What makes an antibody Fv better against a Bacteroidota glyoxalase domain?

The most distinctive feature of this site is a phenylalanine on a mostly helical face, with small polar residues, more hydrophobic side chains and several lysines around it. A good binder has to cover the greasy part and answer the charges. The target is a glyoxalase, possibly one domain of it, and the binder is an antibody Fv with a heavy chain (HC) and a light chain (LC). Structures and outcomes alike are computed; nothing here was measured.

Target sequence: MSAQTEKATDSLALIRNYLLDIQKAVNTKQPQKHKVAKLDSLIRLATKQQAVFERNLSPVLKNKREVVAMESSLNFILQSMVLYKTGIKNSQSRSAHAETLYLNKNISILANKITYYCKTAK
Starting design (VH, then VL): VH: EVQLVQSGAEVKEPGSSVKVSCKASGGTFSKSVISWVRQAPGQGLEWMGVIFPIFGIANYAQKFQGRVTITADESTTTVYMELSSLRSDDTALYYCARGEGPDDDFFFPPTYFDPWGQGTLVTVSS VL: AIRMTQSPSSLSASVGDRVTITCRASQSIFRLLNWYQQKPGKAPKVLIYGASLVPSGVPSRFSGSGSGTDFTLTISRLQPEDFATYYCQQTFLLEYSFGGGTKVEIK

Here is the predicted structure of the unmutated complex.
């Protein structure tokens, strides 16, 4: 495994952990201010690793459908979390339970895809 | 196979509202992501907003914030786009488009939009 | 919001020509860029997703490249059915904005 591939795989492993922490933060009852602060930190950390992953993709991996699907899903979750965070900060969420359910499902699916990808990376 | 069928053409007065429907058939509606895109005569594509029907959550282009409302009715598998305070430069062909994603793993967000509806011409008289 | 700038706005070409169209994003969108083809009176059709991936049924003469802010659509041997308008679209933000389009016309 090349150093570049190892960096890409390591960044995905960190992203998976941050996504699971985001999921936990969304599902845990806690003061709104603390929830927003936690989500801000986790989104920033995941976004940093998103950039590391993208910089370390080889030309071959860039063209794989499952890699593009992971990139799209990761970005969707992070951008959705920004909207979710803004909604709870402004007390404007119309369906907090539905948003939570959607986010939980997408995070779980992506975490599983990352696990599979990291196991099969060469 | 997913198909999107839109409501018919409309002629509207300035200052009124229009509500265009987009009925989805085939596929799983709750997993769909539906965008609305318009195209004025001789002009390019302009993205207006997107809805995630499972939540009834929509996100709008800044230009349309406050004038556009996108809603979904799961029981009829129909998405609606309502544009208010119409003016002559709202004359356009309005499309709905569904995000393409894997079916078996629950719907993931779209990598691209396919299929598109046939378009609904909205004419705002001057 | 992400501004997507296409160039040129129009071009004239002959059958068999190699055609290159560019799209620039106002901020990095990684590789989250699509290309669509639209013929008069028709809805757009996807040609490229993820900057370089080609859906089933799209001819191999269409290719895409780029990452970050600068992207290119290439048609290697222009065919009569390729005279159309081409649009890029970013999917990085949940504001799926399009570029202004590039009209490819018969010379």
């Amino acid at each position: 495994m090349s150093a570049q591939t190892e960096k890409a795989t390591d960044s995905l492993a960190l992203i998976r952990n941050y996504l699971l922490d985001i999921q936990k933060a969304v599902n845990t009852k806690q003061p709104q201010k603390h929830k927003v602060a936690k989500l801000d930190s986790l989104i920033r950390l995941a976004t940093k690793q998103q950039a590391v992953f993208e910089r370390n993709l080889s030309p071959v991996l860039k063209n794989k459908r499952e890699v593009v699907a992971m990139e799209s899903s990761l970005n969707f979750i992070l951008q959705s979390m920004v909207l979710y965070k803004t909604g709870i900060k402004n007390s404007q969420s119309r369906s907090a339970h539905a948003e939570t359910l959607y986010l939980n499902k997408n995070i779980s699916i992506l975490a599983n895809k990352i696990t599979y990808y990291c196991k099969t990376a060469k | 196979e997913v198909q999107l069928v839109q409501s018919g053409a409309e002629v509207k007065e300035p200052g009124s509202s229009v509500k265009v429907s987009c009925k989805a058939s085939g596929g799983t509606f709750s997993k769909s992501v539906i965008s609305w895109v318009r195209q004025a005569p001789g002009q390019g594509l302009e993205w207006m907003g997107v809805i995630f029907p499972i939540f009834g959550i929509a996100n709008y282009a800044q230009k349309f914030q406050g004038r556009v409302t996108i809603t979904a009715d799961e029981s009829t598998t129909t998405v609606y786009m309502e544009l208010s305070s119409l003016r002559s430069d709202d004359t356009a062909l309005y499309y709905c488009a569904r995000g393409e994603g894997p079916d078996d793993d629950f719907f993931f967000p779209p990598t691209y939009f396919d299929p598109w509806g046939q378009g609904t011409l909205v004419t705002v008289s001057s | 919001a992400i501004r997507m700038t296409q160039s040129p706005s129009s071009l004239s070409a002959s059958v068999g020509d190699r055609v290159t169209i560019t799209c620039r994003a106002s901020q990095s969108i990684f590789r989250l860029l699509n290309w669509y083809q639209q013929k008069p009176g028709k809805a757009p059709k996807v040609l490229i997703y993820g900057a370089s991936l080609v859906p089933s049924g799209v001819p191999s003469r269409f290719s895409g490249s780029g990452s970050g802010t600068d992207f290119t659509l290439t048609i290697s041997r222009l065919q009569p059915e390729d005279f159309a308008t081409y649009y890029c679209q970013q999917t990085f933000l949940l504001e799926y904005s399009f570029g202004g389009g590039t009209k490819v016309e018969i010379k």

Numbering runs sequentially along each chain. The phenylalanine is target F76. In the starting model it was touched by HC F52 in CDR-H2, HC P109 in CDR-H3 and LC L94 in CDR-L3, while HC D105 formed a salt bridge with target K113.

1. The first candidate carried HC F107->P/LC T91->V/LC F92->Y/LC Y96->K, and it was predicted to bind more weakly than the starting design, which stayed the best design so far. In CDR-H3, F107 had only grazed target N106, and P107 held nothing steadily. In CDR-L3, Y92 still packed against target N75 but lost the backbone H-bond that F92 had made there. V91 and K96 gave up marginal contacts with target N75 and F76. The HC D105 salt bridge to target K113 also disappeared, and losing that charge pairing may have contributed.

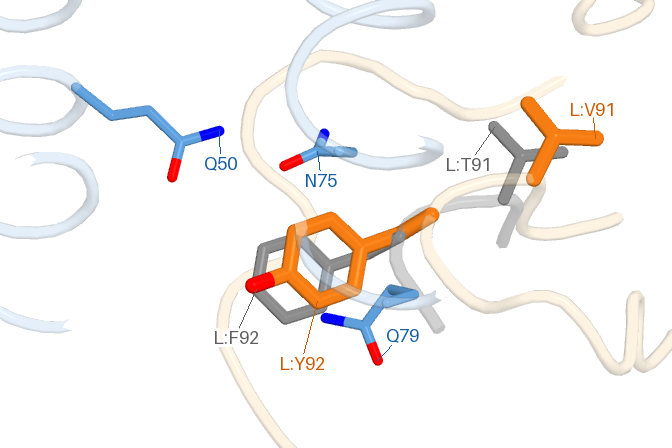
LC F92->Y and LC T91->V near target Q50, N75 and Q79, with old side chains gray, new ones orange and target residues blue. Each close-up shows one of several predicted models, with close polar atoms joined by dashes; the discussion ignores those that don't recur across predictions.

2. The next candidate combined HC E100->R/HC P109->F, both in CDR-H3, and was a better predicted binder, so it became the best design so far. P109 had packed against target S73 and F76; F109 kept both and added S72. Residue 100 had no steady target contact as either E or R. The larger aromatic surface at 109 probably helped, although the two mutations were not separated and the LC R31 salt bridge to target E54 was lost.

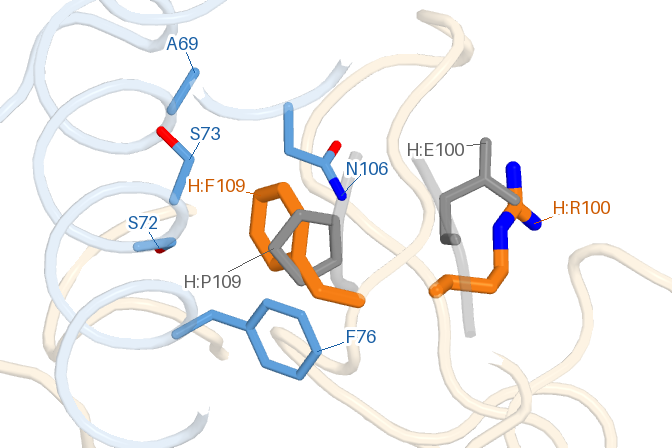
HC P109->F and HC E100->R, with target A69, S72, S73, F76 and N106.

3. With HC I57->K/HC F107->P/HC F109->P/LC Y96->K, the candidate was predicted to be deleterious, and the best design so far was kept. In CDR-H2, I57 had packed on target R94, whereas K57 formed a salt bridge with target E99. P107 exchanged a contact with target N106 for Y102 and K105, and P109 still reached S72, S73 and F76. LC residue 96 touched nothing steadily before or after. The direct swaps therefore don't explain the result; nearby, HC F106 lost its packing on target I109 and HC F108 its backbone H-bond to target Y102.

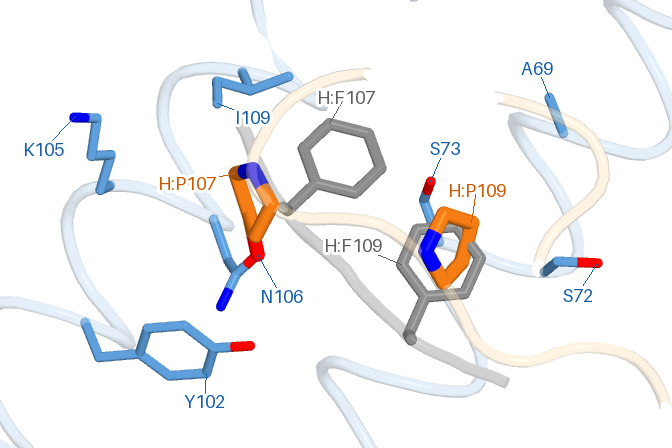
HC F109->P and HC F107->P, with target A69, S72, S73, Y102, K105, N106 and I109.

4. This candidate held HC I54->L/HC F106->L/HC F108->K/LC L94->E, and a large loss of affinity was expected, so it was not carried forward. L54 in CDR-H2 kept I54's packing on target Y102. In CDR-H3, L106 lost target I109, and K108 lost the backbone H-bond to Y102. In CDR-L3, L94 had packed on target F76, Q79 and L83, but E94 only grazed Q79. Replacing a hydrophobic side chain with a charged one beside F76 and L83 is a plausible part of the cause.

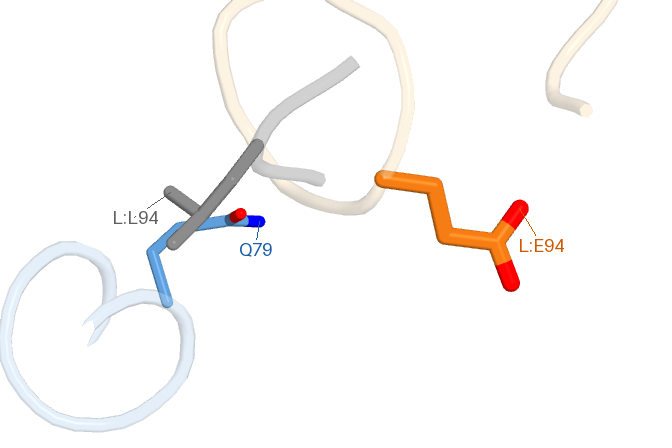
LC L94->E near target Q79, with the old binder laid onto the new pose.

5. HC F52->I/HC I57->R/HC P102->I/HC F107->D made up the next candidate, which was predicted to bind more tightly and replaced the best design so far. I52 kept F52's packing on target F76. R57 left target R94 for T86 and G87, with an H-bond to Q92. I102 in CDR-H3 extended P102's contact with A69 to R65 and V68, and its backbone H-bonded to R65. F107 had packed only on N106; D107 also reached Y102 and K105, adding H-bonds to N106 and a salt bridge to K105. An acid facing a lysine is a sensible gain, but the four mutations share the credit.

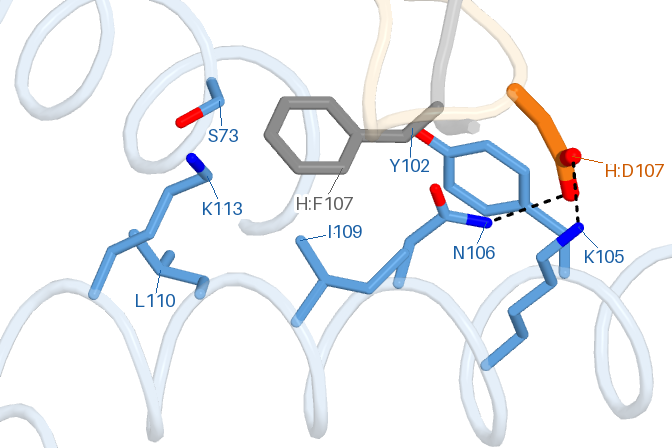
HC F107->D, with target S73, Y102, K105, N106, I109, L110 and K113.

6. Here the mutations were HC R57->K/HC F108->G/HC P110->S/LC L32->F, and the result was a poorer predicted binder than the best design so far, which remained in place. K57 kept target T86 and G87 but lost the H-bond to Q92. G108 and S110 merely grazed target F76, which F108 and P110 had packed against. In CDR-L1, F32 kept L32's contacts with target S72 and N75 and added E71. The likeliest problem is the hydrophobic surface removed around F76.

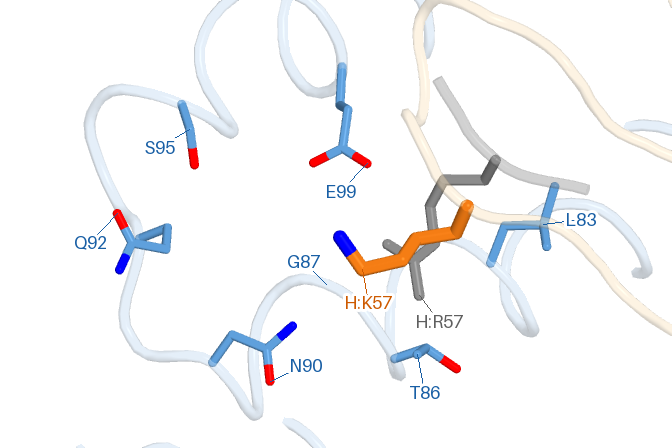
HC R57->K, with target L83, T86, G87, N90, Q92, S95 and E99.

7. A candidate with HC D105->R/LC L93->Y was predicted to be strongly deleterious, leaving the best design so far unchanged. D105 had packed on target K113 and formed a salt bridge with it; R105 only grazed I109. LC residue 93 brushed target Q79 in either form. Putting a positive charge where an acid had met a lysine is the simplest explanation, though LC L93->Y was not tested alone.

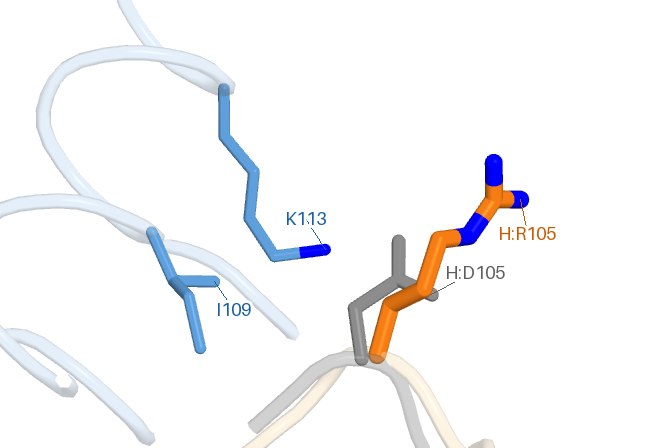
HC D105->R, with target I109 and K113.

8. Four light-chain mutations, LC L32->S/LC G50->M/LC S52->D/LC L94->T, gave a candidate expected to have much reduced affinity, and it was set aside. S32 only grazed target N75, where L32 had packed on S72 and N75. In CDR-L2, M50 gained packing on target E71, while D52 lost S52's H-bond to N63. T94 kept target Q79 but not F76 or L83. Less hydrophobic cover from positions 32 and 94 probably mattered.

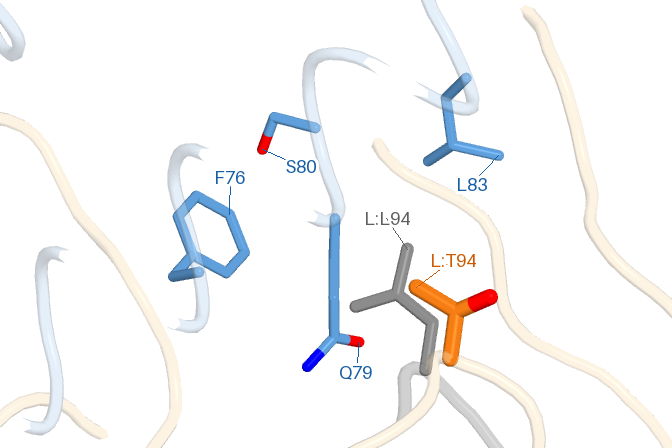
LC L94->T, with target F76, Q79, S80 and L83.

9. Next came HC R57->I/HC I102->P/HC D107->P/LC Y96->K, predicted to bind more weakly than the best design so far, which was retained. I57 swapped R57's contacts with target T86, G87 and Q92 for A98, E99 and Y102. P102 kept the backbone H-bond to R65 and the packing on R65 and A69, but not V68. P107 lost every steady contact of D107, and LC residue 96 grazed target F76 either way. The missing D107 salt bridge with target K105 is a reasonable suspect.

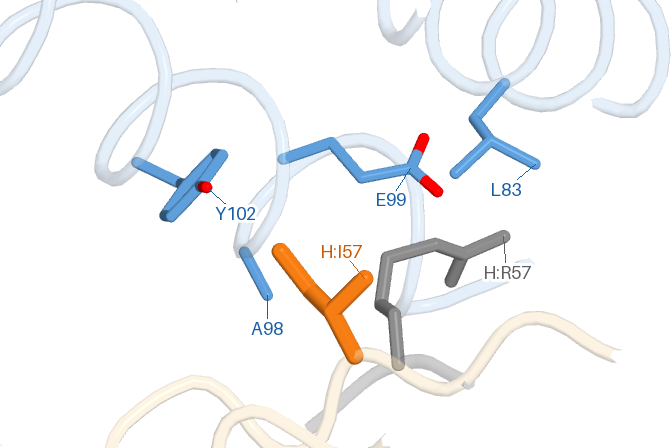
HC R57->I near target L83, A98, E99 and Y102, with the old binder laid onto the new pose.

10. The candidate with HC F109->L/LC L93->I was predicted to be neutral, about level with the best design so far, which was not replaced. L109 kept target S73 and F76, lost S72, and gained I77, Y102 and N106. LC residue 93 still only brushed Q79. One hydrophobic side chain standing in for another at HC 109 fits this outcome, even though HC D107 lost its salt bridge to target K105.

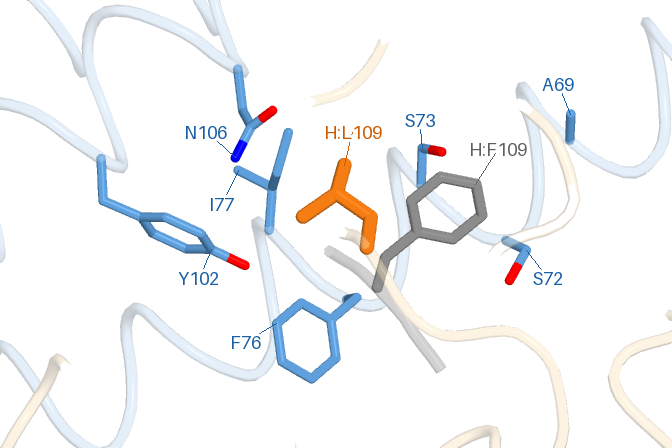
HC F109->L, with target A69, S72, S73, F76, I77, Y102 and N106.

11. With HC I102->D/HC F109->S/LC Y49->M/LC F92->L, no clear change in affinity was expected, so the best design so far stood. D102 lost I102's contacts with target R65, V68 and A69, and S109 only grazed S72. In the light-chain framework, M49 lost Y49's H-bond to R65 and packing on V68. L92 kept the backbone H-bond to N75 and added one to Q79. Salt bridges from HC D103 and D105 to target K113 vanished too. The contacts do not explain why so much loss cost so little.

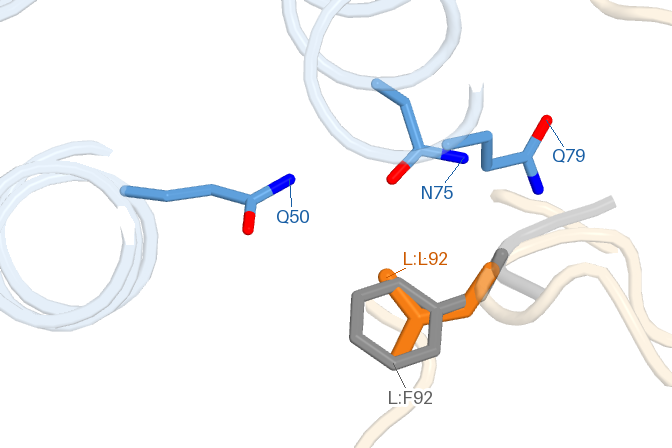
LC F92->L, with target Q50, N75 and Q79.

12. HC R57->I/HC T111->N/LC F30->W/LC Y96->D formed a candidate predicted to bind far more weakly, and it was not adopted. I57 packed on target L83 instead of T86 and G87, without the Q92 H-bond. In CDR-H3, N111 only grazed S72, which T111 had packed against and H-bonded. In CDR-L1, W30 kept target Q50 and E54 but lost A51, and D96 lost a faint contact with F76. The whole antibody also settled differently, costing HC I102 its hold on R65 and V68, so no single mutation can be blamed.

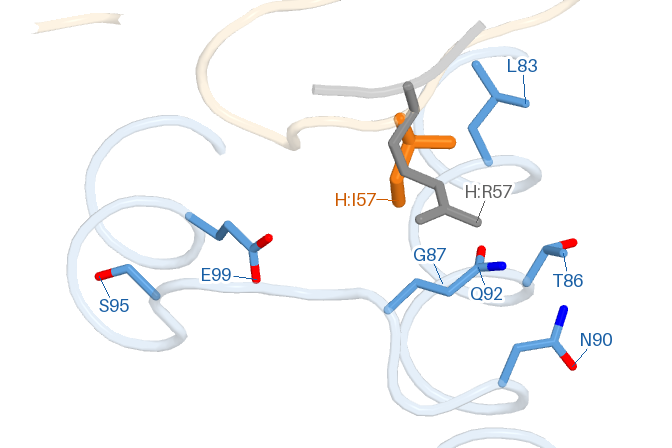
HC R57->I, with target L83, T86, G87, N90, Q92, S95 and E99.

13. In the candidate with HC R57->T/HC T111->Y, affinity was expected to fall, and the best design so far was unchanged. T57 touched only target T86, losing G87 and the H-bond to Q92. Y111 gave up T111's contacts with S72 for packing on F76 and an H-bond to Q79. HC I102 again lost R65 and V68. The shorter side chain at 57, with less reach, may be part of the reason.

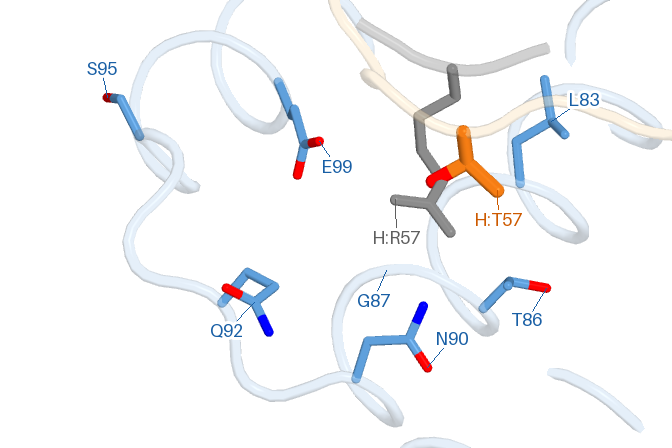
HC R57->T, with target L83, T86, G87, N90, Q92, S95 and E99.

14. A pairing of HC I52->F/HC D107->P was predicted to be highly deleterious, so the best design so far held. F52 kept I52's packing on target F76 and even added L83. P107 merely grazed Y102, without D107's salt bridge to K105 or H-bonds to N106. Since position 52 lost no contact of its own, the missing charge and polar contacts at 107 are the likelier cause.

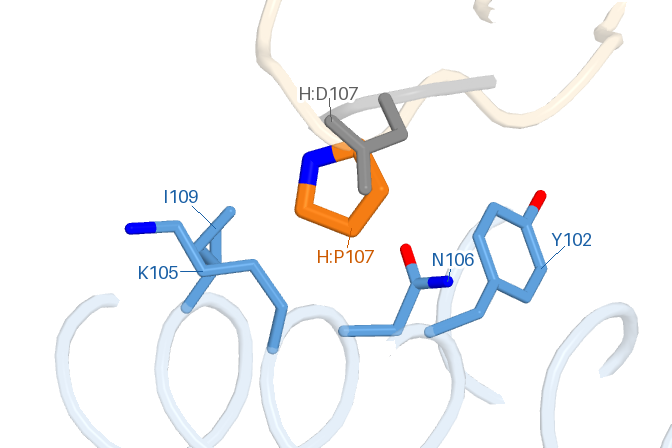
HC D107->P, with target Y102, K105, N106 and I109.

15. HC R57->I/HC I102->F/HC D107->P/HC F109->P gave a much poorer predicted binder than the best design so far, and it was dropped. I57 only grazed target R94, F102 held nothing steadily, P107 brushed N106 and P109 brushed S72. Each had replaced a residue with firm contacts, so the loss was broad and cannot be pinned on one position.

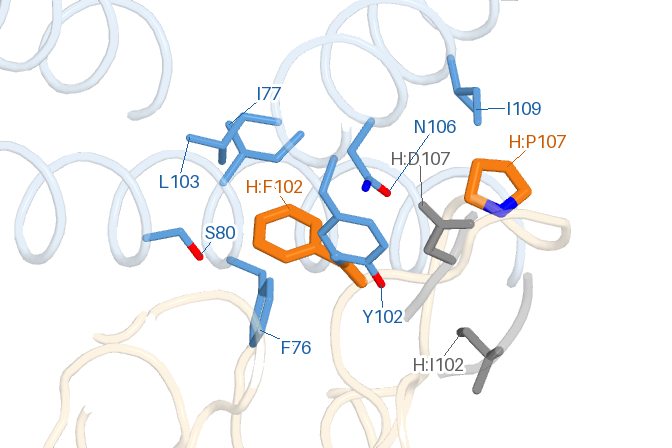
HC I102->F and HC D107->P near target F76, I77, S80, Y102, L103, N106 and I109, with the old binder laid onto the new pose.

16. The last candidate, HC R57->L/HC F109->Q, was predicted to bind more weakly, and it was not carried forward. L57 packed on target L83, Q92 and R94 but lacked R57's H-bond to Q92. Q109 only grazed R65 and S72, where F109 had packed on S72, S73 and F76. The antibody also shifted, moving HC I102 from R65 and V68 to F76 and I77. A polar side chain facing F76 may suit the site less well, but the shift blurs the cause.

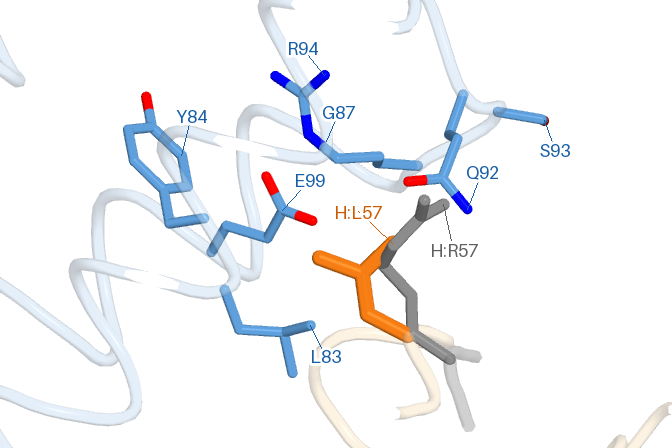
HC R57->L, with target L83, Y84, G87, Q92, S93, R94 and E99.

The overall best was therefore the candidate from paragraph 5, which also carries the two mutations from paragraph 2. It was predicted to bind far more tightly than the starting design.

Final design (VH, then VL): VH: EVQLVQSGAEVKEPGSSVKVSCKASGGTFSKSVISWVRQAPGQGLEWMGVIIPIFGRANYAQKFQGRVTITADESTTTVYMELSSLRSDDTALYYCARGRGIDDDFDFFPTYFDPWGQGTLVTVSS VL: AIRMTQSPSSLSASVGDRVTITCRASQSIFRLLNWYQQKPGKAPKVLIYGASLVPSGVPSRFSGSGSGTDFTLTISRLQPEDFATYYCQQTFLLEYSFGGGTKVEIK

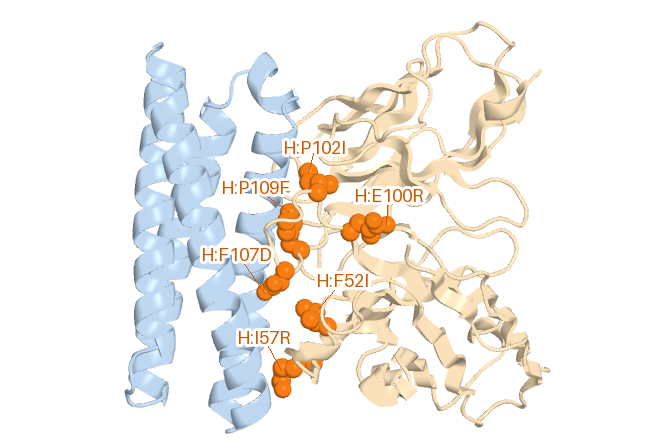
The whole final complex, with the target pale blue, the binder pale orange and the side chains that differ from the start shown as orange spheres.

What this target wants, as far as the predictions go, is hydrophobic cover over F76 with acids facing the lysines beside it. They favor leucine at LC 94 and phenylalanine at HC 108, and disfavor charged or much smaller replacements there. Leucine at LC 32 also looks preferable to serine or phenylalanine. Near K105 and K113, the predictions favor aspartate at HC 107 and HC 105; proline at 107 and arginine at 105 appeared only in weaker candidates. HC 57 favors arginine, which reaches T86, G87 and Q92: K, I, T and L all came out weaker there, though always with other mutations. HC 109 is more forgiving. Phenylalanine arrived with a gain, and leucine and serine appeared in neutral candidates, but proline and glutamine appeared in weaker ones. Isoleucine at HC 102 also came with a gain, yet aspartate was tolerated, so its contacts are not clearly essential. At LC 96, lysine or aspartate is best avoided, with the caution that neither was tested alone.